# Shaping a minibinder against a nucleotidyltransferase domain

The surface this binder covers combines helices, a short stretch of beta structure and the adjoining loops, with exposed hydrophobic side chains bordered by acidic ones. It belongs to a polymerase beta nucleotidyltransferase domain-containing protein from Campylobacterales.

Target sequence: MPILSQRQILEYLSEIKPQLKKDGINGIGLFGSYADGYADENSDIDIVVLADKEKFLYRLHAFKALDYLDQLKNKISKHFNKPVDICDFYSKQEIEKSKIVKGAIYV

Starting binder, 68 residues: SMVRLRVRYNGRTYEFEAPASSLPGVPNAEKGEVYYDYDNPDPRFSERAVNAIGQAFYDWLRREGLAR

This is the structural model for those sequences.
Amino acid sequence: MPILSQRQILEYLSEIKPQLKKDGINGIGLFGSYADGYADENSDIDIVVLADKEKFLYRLHAFKALDYLDQLKNKISKHFNKPVDICDFYSKQEIEKSKIVKGAIYV
Amino acid sequence: SMVRLRVRYNGRTYEFEAPASSLPGVPNAEKGEVYYDYDNPDPRFSERAVNAIGQAFYDWLRREGLAR
């Protein structure tokens, strides 16, 4: 049985990042148990995104922005067959103030 | 003046308030109550009205910590 690793997750995030950037997502990273080394078979994948509010909301209006994040969550979840949570931020200052995504590994 | 919004999104109905000034062109905003069903969109809402409701909803979700 292959064990899902941090590296496998980071490699996938790196693969999809170019398309996400075109859609207004400037940063994507991994936090939580997979980032900290505590993950087991029951762990969720915790993803942080940094969105460009003007580009993201201009291109995807607010309802569509919510749909986009839900679809991204589902895409990653289906790829790894694991539950995924996404935390979205609009500035590096917001991320730096957050205790939840501290120590996230960005690709 | 505040408007009470009810937004249906992904099978749930959310209730919150937003300033009337943030809801230009939204049907019934002048009456103080607005309902919008994103799961079954009413084409009589203009794109501008839908965007204004969506922005108010998104801003409220972030304030409540419900954004993902």
């Amino acid at each position: 049985m292959p064990i899902l690793s941090q590296r496998q997750i980071l490699e996938y995030l790196s693969e999809i990042k170019p398309q996400l950037k075109k859609d207004g997502i400037n940063g994507i990273g991994l936090f939580g148990s997979y980032a900290d080394g505590y993950a087991d078979e029951n762990s969720d994948i915790d993803i942080v995104v940094l969105a460009d509010k003007e580009k993201f909301l201009y291109r995807l209006h607010a309802f569509k922005a919510l749909d986009y994040l839900d679809q991204l969550k589902n895409k990653i979840s289906k790829h790894f067959n694991k539950p995924v949570d996404i935390c979205d931020f609009y500035s590096k200052q917001e991320i730096e103030k957050s205790k939840i995504v501290k120590g996230a590994i960005y690709v | 003046s505040m408007v009470r919004l009810r937004v249906r999104y992904n099978g749930r109905t959310y209730e919150f308030e937003a300033p009337a000034s943030s809801l230009p062109g939204v049907p019934n905003a002048e009456k103080g109550e607005v309902y919008y069903d994103y799961d079954n969109p009413d084409p009589r809402f203009s794109e501008r009205a839908v965007n204004a409701i969506g922005q108010a909803f998104y801003d409220w979700l972030r304030r409540e910590g419900l954004a993902r």

All structures and binding outcomes here come from computational prediction, not from measurement. Each step makes one or more replacements in the parent, meaning the best design so far, and is judged against it.

## Step 1: R44G

Binder Arg44 sits in a loop and has no lasting contact with the target. With glycine there, predicted binding is essentially unchanged, and the parent stays. Gly44 makes no steady contact either, although binder Tyr38 loses its packing against target Asp67. The arginine side chain probably contributes little to the interface.

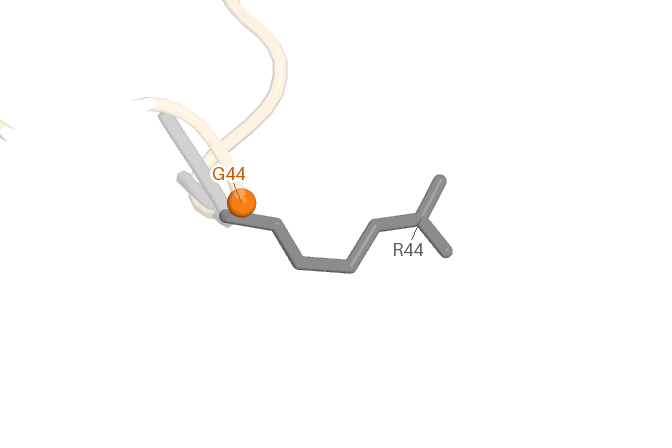
R44G, with the old binder laid onto the new pose: the old side chain is gray, the new one orange, and target residues, blue in other close-ups, are too distant to be drawn. The close-ups each come from a single predicted structure, whose polar contacts are dashed; the text follows the consensus of the predictions, so the two can differ.

## Step 2: Y58V

Tyr58, on the binder's helix, lies against target Leu57, Leu66 and Tyr90 and hydrogen-bonds to Asp88 and Tyr90. The valine variant is a far poorer predicted binder and is dropped. It cannot be placed reliably on the target. Valine is short and has no hydroxyl, so it probably cannot span the hydrophobic and polar partners that tyrosine reaches.

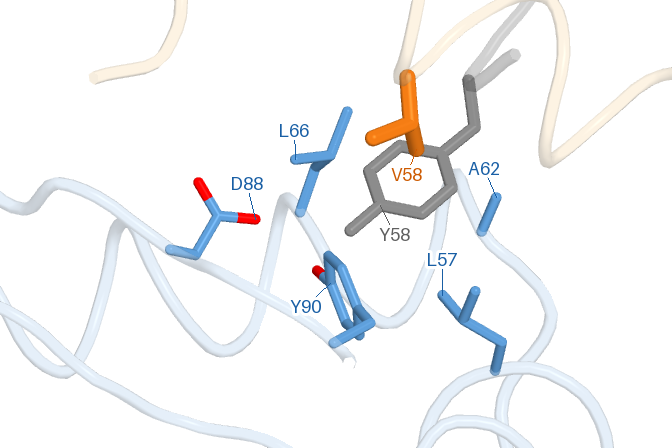
Y58V beside target Leu57, Ala62, Leu66, Asp88 and Tyr90.

## Step 3: Y38F

From a binder loop, Tyr38 contacts target Phe63 and Asp67, hydrogen-bonding to the latter. Removing its hydroxyl is predicted to diminish binding greatly, so tyrosine stays. No dependable bound arrangement emerges. Losing the polar group beside Asp67 is a plausible cause, though this does not prove that the hydrogen bond itself is essential.

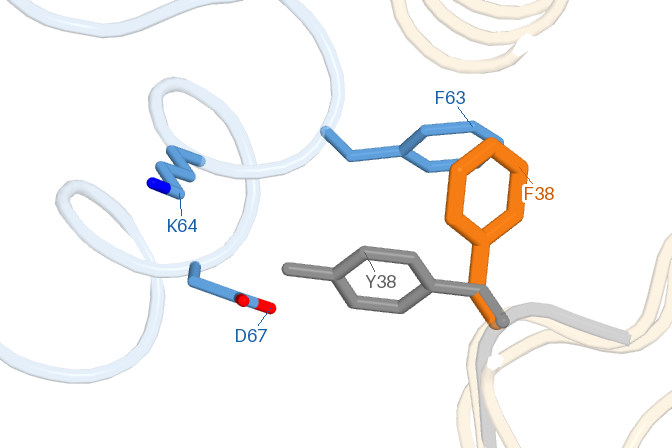
Y38F laid onto the parent's pose, near target Phe63, Lys64 and Asp67.

## Step 4: Y9W, N10T, Y36F and A67L

On the binder's strands, Tyr9 touches target Phe63 and Leu66 and hydrogen-bonds to Asp67, while Tyr36 rests against Phe63. Binder loop residues Asn10 and Ala67 have no steady partners. This combination is predicted to bind more tightly and becomes the parent.

Trp9 covers target Leu66 and Asp70 and still bonds to Asp67, and Phe36 stays against Phe63. Thr10 grazes target Asp70, while Leu67 brushes target Leu66, Leu69, Ile86 and Asp88. Binder Arg68 gains a backbone hydrogen bond to target Lys73, and binder Tyr38 loses its packing with Asp67. Added hydrophobic bulk may help, but no single replacement can take the credit.

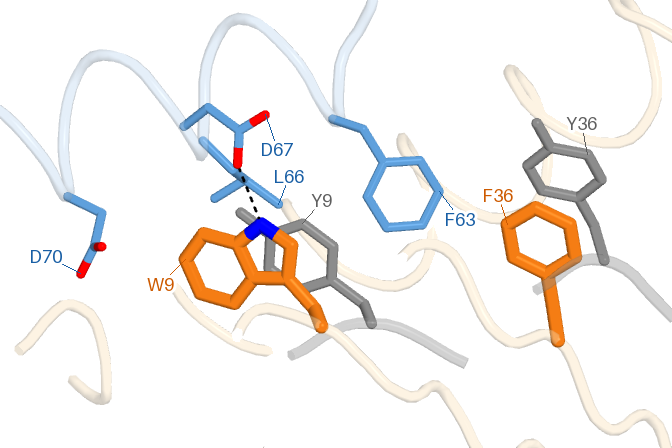
Y9W and Y36F with target Phe63, Leu66, Asp67 and Asp70.

## Step 5: Y38F, G54L, Y58F and L67V

Binder Tyr38 meets target Phe63, and Gly54, in the helix, skims Ala62 and Phe63. Tyr58 contacts target Leu57, Ala62 and Leu66 and bonds to Asp88 and Tyr90, while Leu67 makes its light contacts around target Ile86. The modelled interaction gets much weaker, and none of the set is kept. The variant has no reliable placement. Y38F was damaging alone in the earlier parent and could suffice here, so the other replacements cannot be judged separately.

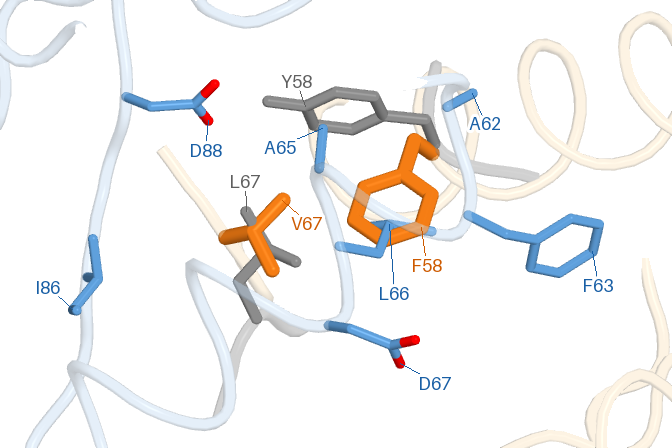
Y58F and L67V laid onto the parent's pose, with target residues including Ala62, Leu66, Ile86 and Asp88.

## Step 6: Q55H

Gln55, on the binder's helix, only just reaches target Leu57 and Ala62. Predicted binding is reduced with histidine, so glutamine remains. His55 sits more fully against both residues, binder Trp9 gains contact with target Phe63, and binder Asn51 bonds to the Ala62 backbone. However, binder Arg62 loses its salt bridge to target Asp88, which may outweigh those gains.

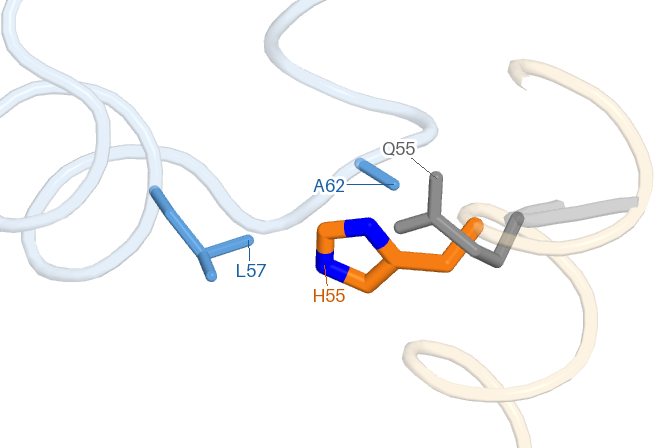
Q55H next to target Leu57 and Ala62.

## Step 7: G54L

Gly54 lies where the binder's helix passes target Ala62 and Phe63, touching them lightly. The leucine variant is predicted to bind far more weakly and is set aside. No convincing complex forms in the model. The likely reason is space: glycine allows a close approach that a bulky side chain would obstruct.

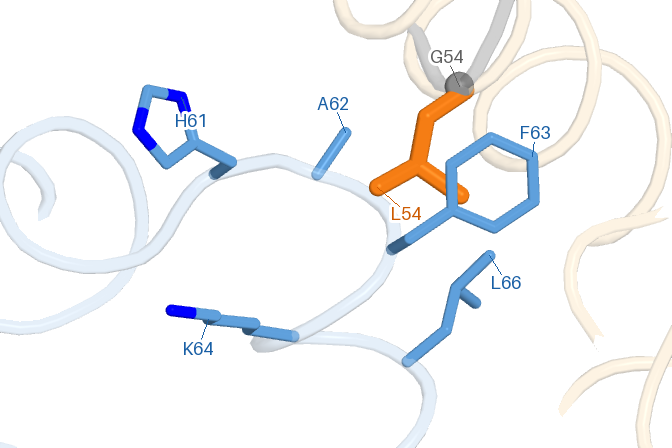
G54L laid onto the parent's pose, among target His61, Ala62, Phe63, Lys64 and Leu66.

## Step 8: F36M, Q55M, F57Q and L61M

Binder strand residue Phe36 contacts target Phe63. Along the binder's helix, Gln55 grazes target Leu57 and Ala62, Phe57 presses against Phe63 and Leu66, and Leu61 meets Leu66. Together the replacements sharply reduce predicted binding, leaving the parent in place. The new contacts are too uncertain to read. Removing aromatic rings around Phe63 and introducing a polar glutamine probably disrupts the hydrophobic center, though the individual effects are unresolved.

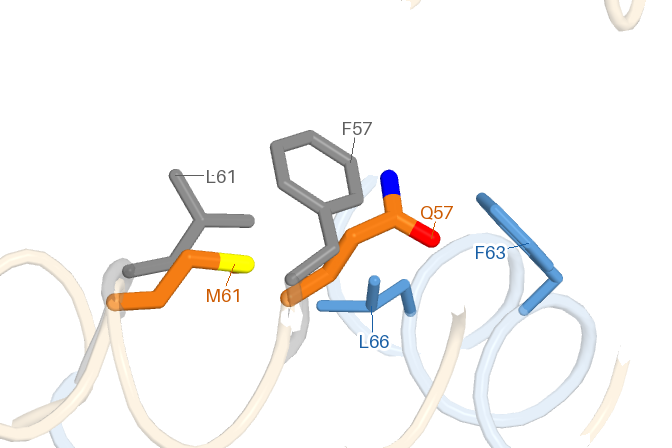
F57Q and L61M laid onto the parent's pose, facing target Phe63 and Leu66.

## Step 9: R62E

Arg62, on the binder's helix, forms salt bridges with target Asp88 and Glu94, bonds to the Asp88 backbone and leans on Tyr90. Glutamate makes a much poorer predicted binder and is not retained. The model finds no trustworthy pose, plausibly because a negative charge now faces an acidic patch.

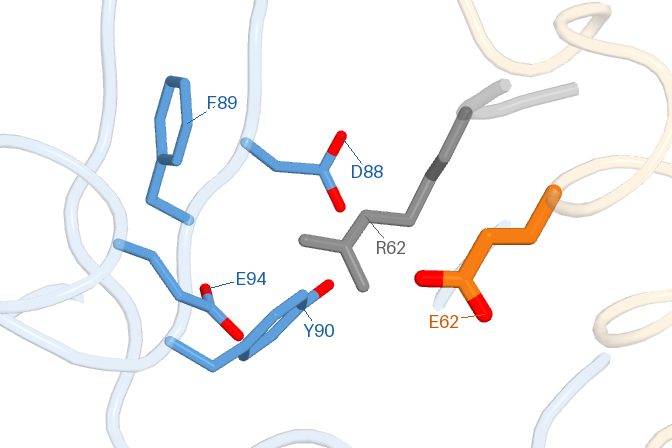
R62E with target Asp88, Phe89, Tyr90 and Glu94.

## Step 10: Y38A

In the current parent, binder loop residue Tyr38 rests against target Phe63. With alanine, the modelled interaction gets far weaker, so tyrosine again stays. The bound position is uncertain. Since phenylalanine also fares badly, both the reach and the polar tip of tyrosine may matter.

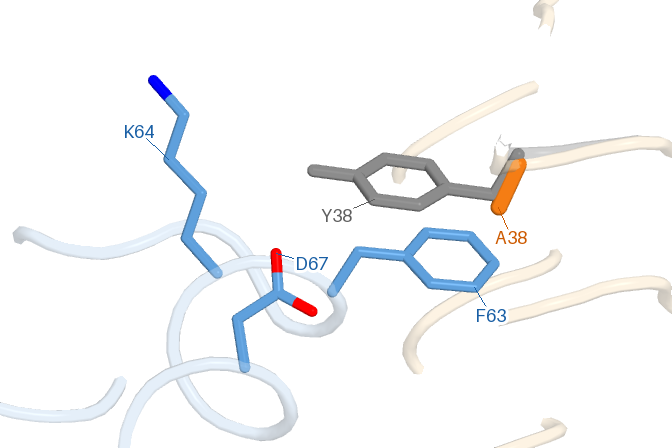
Y38A laid onto the parent's pose, beside target Phe63, Lys64 and Asp67.

## Step 11: W9R, T10N, Y38D and R68H

Binder Trp9 contacts target Leu66, Asp67 and Asp70, Thr10 brushes Asp70, and Tyr38 touches Phe63. The binder's terminal Arg68 bonds through its backbone to target Lys73 and pairs with Asp85. This variant is predicted to bind more weakly and is not carried forward.

Arg9 lies along target Phe63 and Leu66 and forms salt bridges with Asp67 and Asp70. Asn10 grazes Asp70, and Asp38 still meets Phe63. His68 only skims target Asp70, Lys73, Ile86 and Asp88, while binder Tyr58 loses contact with Leu57 and Ala62. The new charge pairs apparently fail to offset the losses.

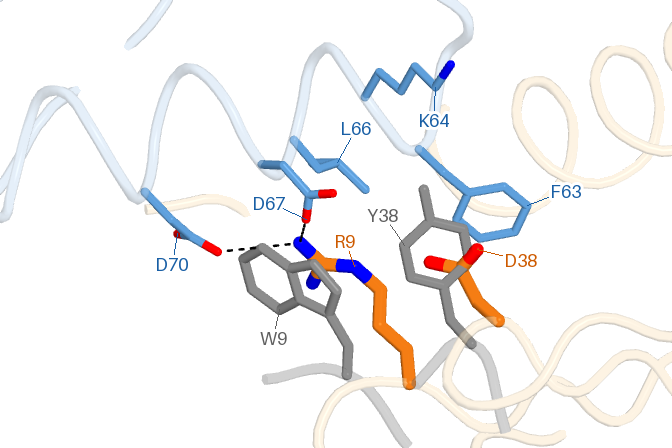
W9R and Y38D with target Phe63, Lys64, Leu66, Asp67 and Asp70.

## Step 12: N51D

Asn51, on the binder's helix, sits against target loop residue His61 and hydrogen-bonds to it. Aspartate is predicted to boost binding greatly, and this variant becomes the parent. Asp51 keeps the same contacts, and binder Gln55 settles against target Ala62. The contacts alone hardly explain so large a gain. A carboxylate may be a better partner for histidine, especially if the ring is protonated.

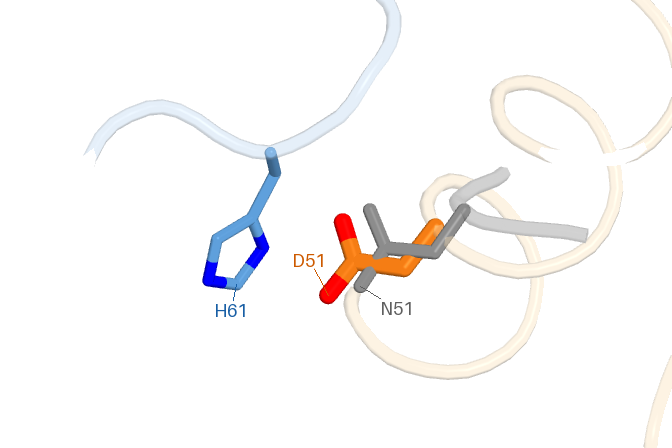
N51D beside target His61.

## Step 13: R62N

Binder Arg62 still links the helix to target Asp88, Tyr90 and Glu94. Predicted binding is greatly reduced with asparagine, so arginine is kept. Asn62 makes only glancing contact with Asp88. Binder Gln55 also loses target Ala62, although Trp9 gains Phe63. Taken with R62E, this suggests that avoiding repulsion is insufficient, and that the site favors a long, positively charged side chain.

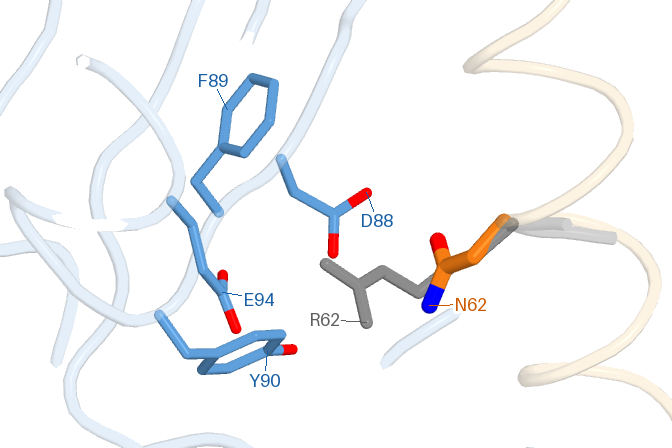
R62N near target Asp88, Phe89, Tyr90 and Glu94.

## Step 14: T10N

Thr10, in the loop after the binder's first strand, is in faint contact with target Asp70. Restoring the starting asparagine gives a better predicted binder, which becomes the parent. Asn10 now hydrogen-bonds to Asp70, Trp9 gains contact with target Phe63, and the binder's own Leu66 settles against target Ile86 and Cys87. The amide's longer reach probably helps, but context seems to matter, since Asn10 lacks this bond in the starting design and in step 11.

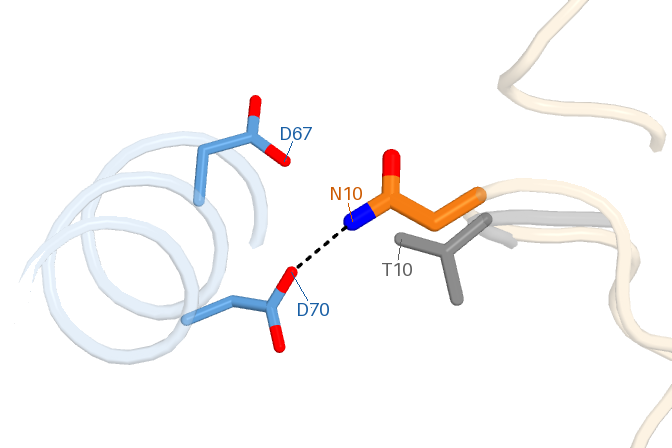
T10N with target Asp67 and Asp70.

## Step 15: W9R, N10R, A29F and L66R

Binder Trp9 covers target Phe63, Leu66 and Asp70 and bonds to Asp67, while Asn10 bonds to Asp70. In other binder loops, Ala29 has no steady partner, and Leu66 lies along target Ile86, Cys87 and Asp88. The modelled interaction becomes much weaker, and the parent stands.

Arg9 contacts target Phe63 and Leu66 and forms salt bridges with Asp67 and Asp70, and Arg10 also pairs with Asp70. Phe29 stays out of the interface. Arg66 merely brushes target Ile86 and Asp88, and binder Leu67 loses its Asp70 contact and its backbone bond to Ile86. Loosening of the binder's tail may outweigh the added salt bridges, though no replacement is isolated.

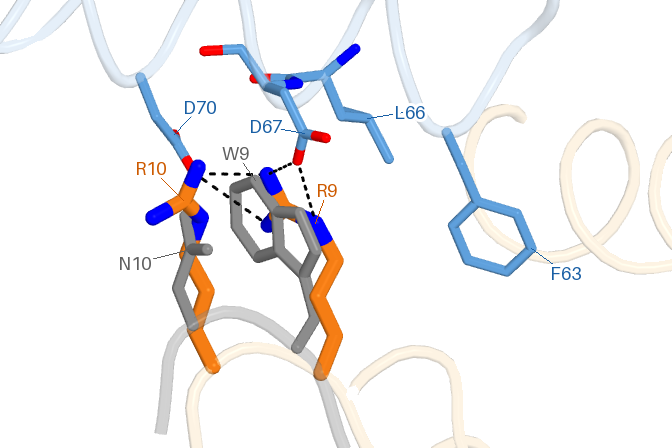
W9R and N10R facing target Phe63, Leu66, Asp67 and Asp70.

## Step 16: L67I

In the binder's tail, Leu67 nestles against target Leu69 and Asp70 and shares a backbone hydrogen bond with Ile86. Isoleucine is predicted to diminish binding sharply and is dropped. Ile67 contacts target Leu66 instead. Binder Trp9 and Asn10 lose their interactions with Asp70, and Tyr58 loses target Ala62, although Asp51 gains a bond to that residue's backbone. Branching closer to the main chain probably shifts the tail and disturbs its neighbors.

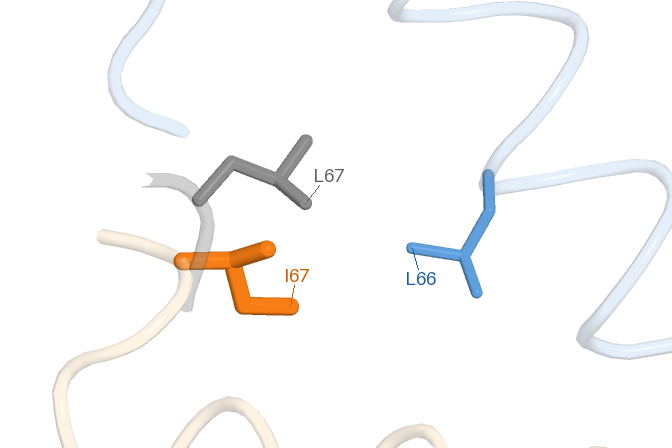
L67I near target Leu66, with the old binder laid onto the new pose.

## The best design and what this target favors

The best design is the variant from step 14. It differs from the start by Y9W, Y36F, N51D and A67L, is predicted to bind far more tightly, and has a confidently modelled interface.

Final sequence: SMVRLRVRWNGRTYEFEAPASSLPGVPNAEKGEVYFDYDNPDPRFSERAVDAIGQAFYDWLRREGLLR

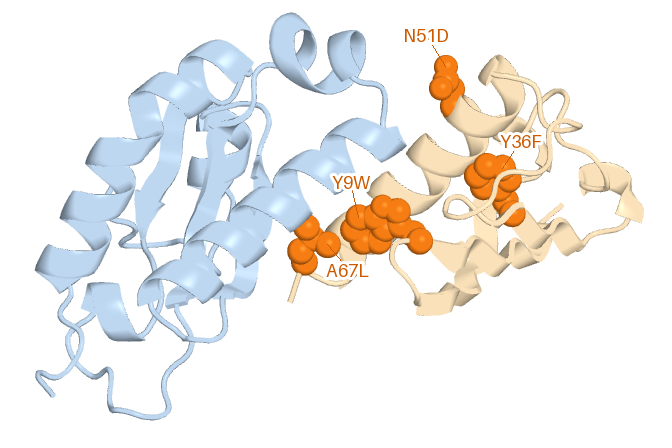
The whole final complex, with the target pale blue, the binder pale orange and side chains that differ from the start as orange spheres.

The predictions favor a hydrophobic, largely aromatic cradle for target Phe63 and Leu66, built from binder Val7, Trp9, Phe36, Tyr38, Val50, Ile53, Phe57 and Leu61. Glycine at binder position 54 appears to leave room for the target, and tyrosine is preferred at 38 and 58, where it offers both a ring and a hydroxyl.

Around that center, they favor matched polar partners: binder Asp51 for target His61, Asn10 for target Asp70, and a long, positive Arg62 for target Asp88 and Glu94. In the binder's tail, Leu66 and Leu67 hold the chain beside target Ile86, while Arg68 pairs with target Asp85.

The predictions argue against bulk at binder position 54, histidine at 55, trimming Tyr38 or Tyr58, removing the charge at 62, and isoleucine at 67. They also disfavor combinations that trade hydrophobic side chains at the interface for polar or charged ones, even when new salt bridges form.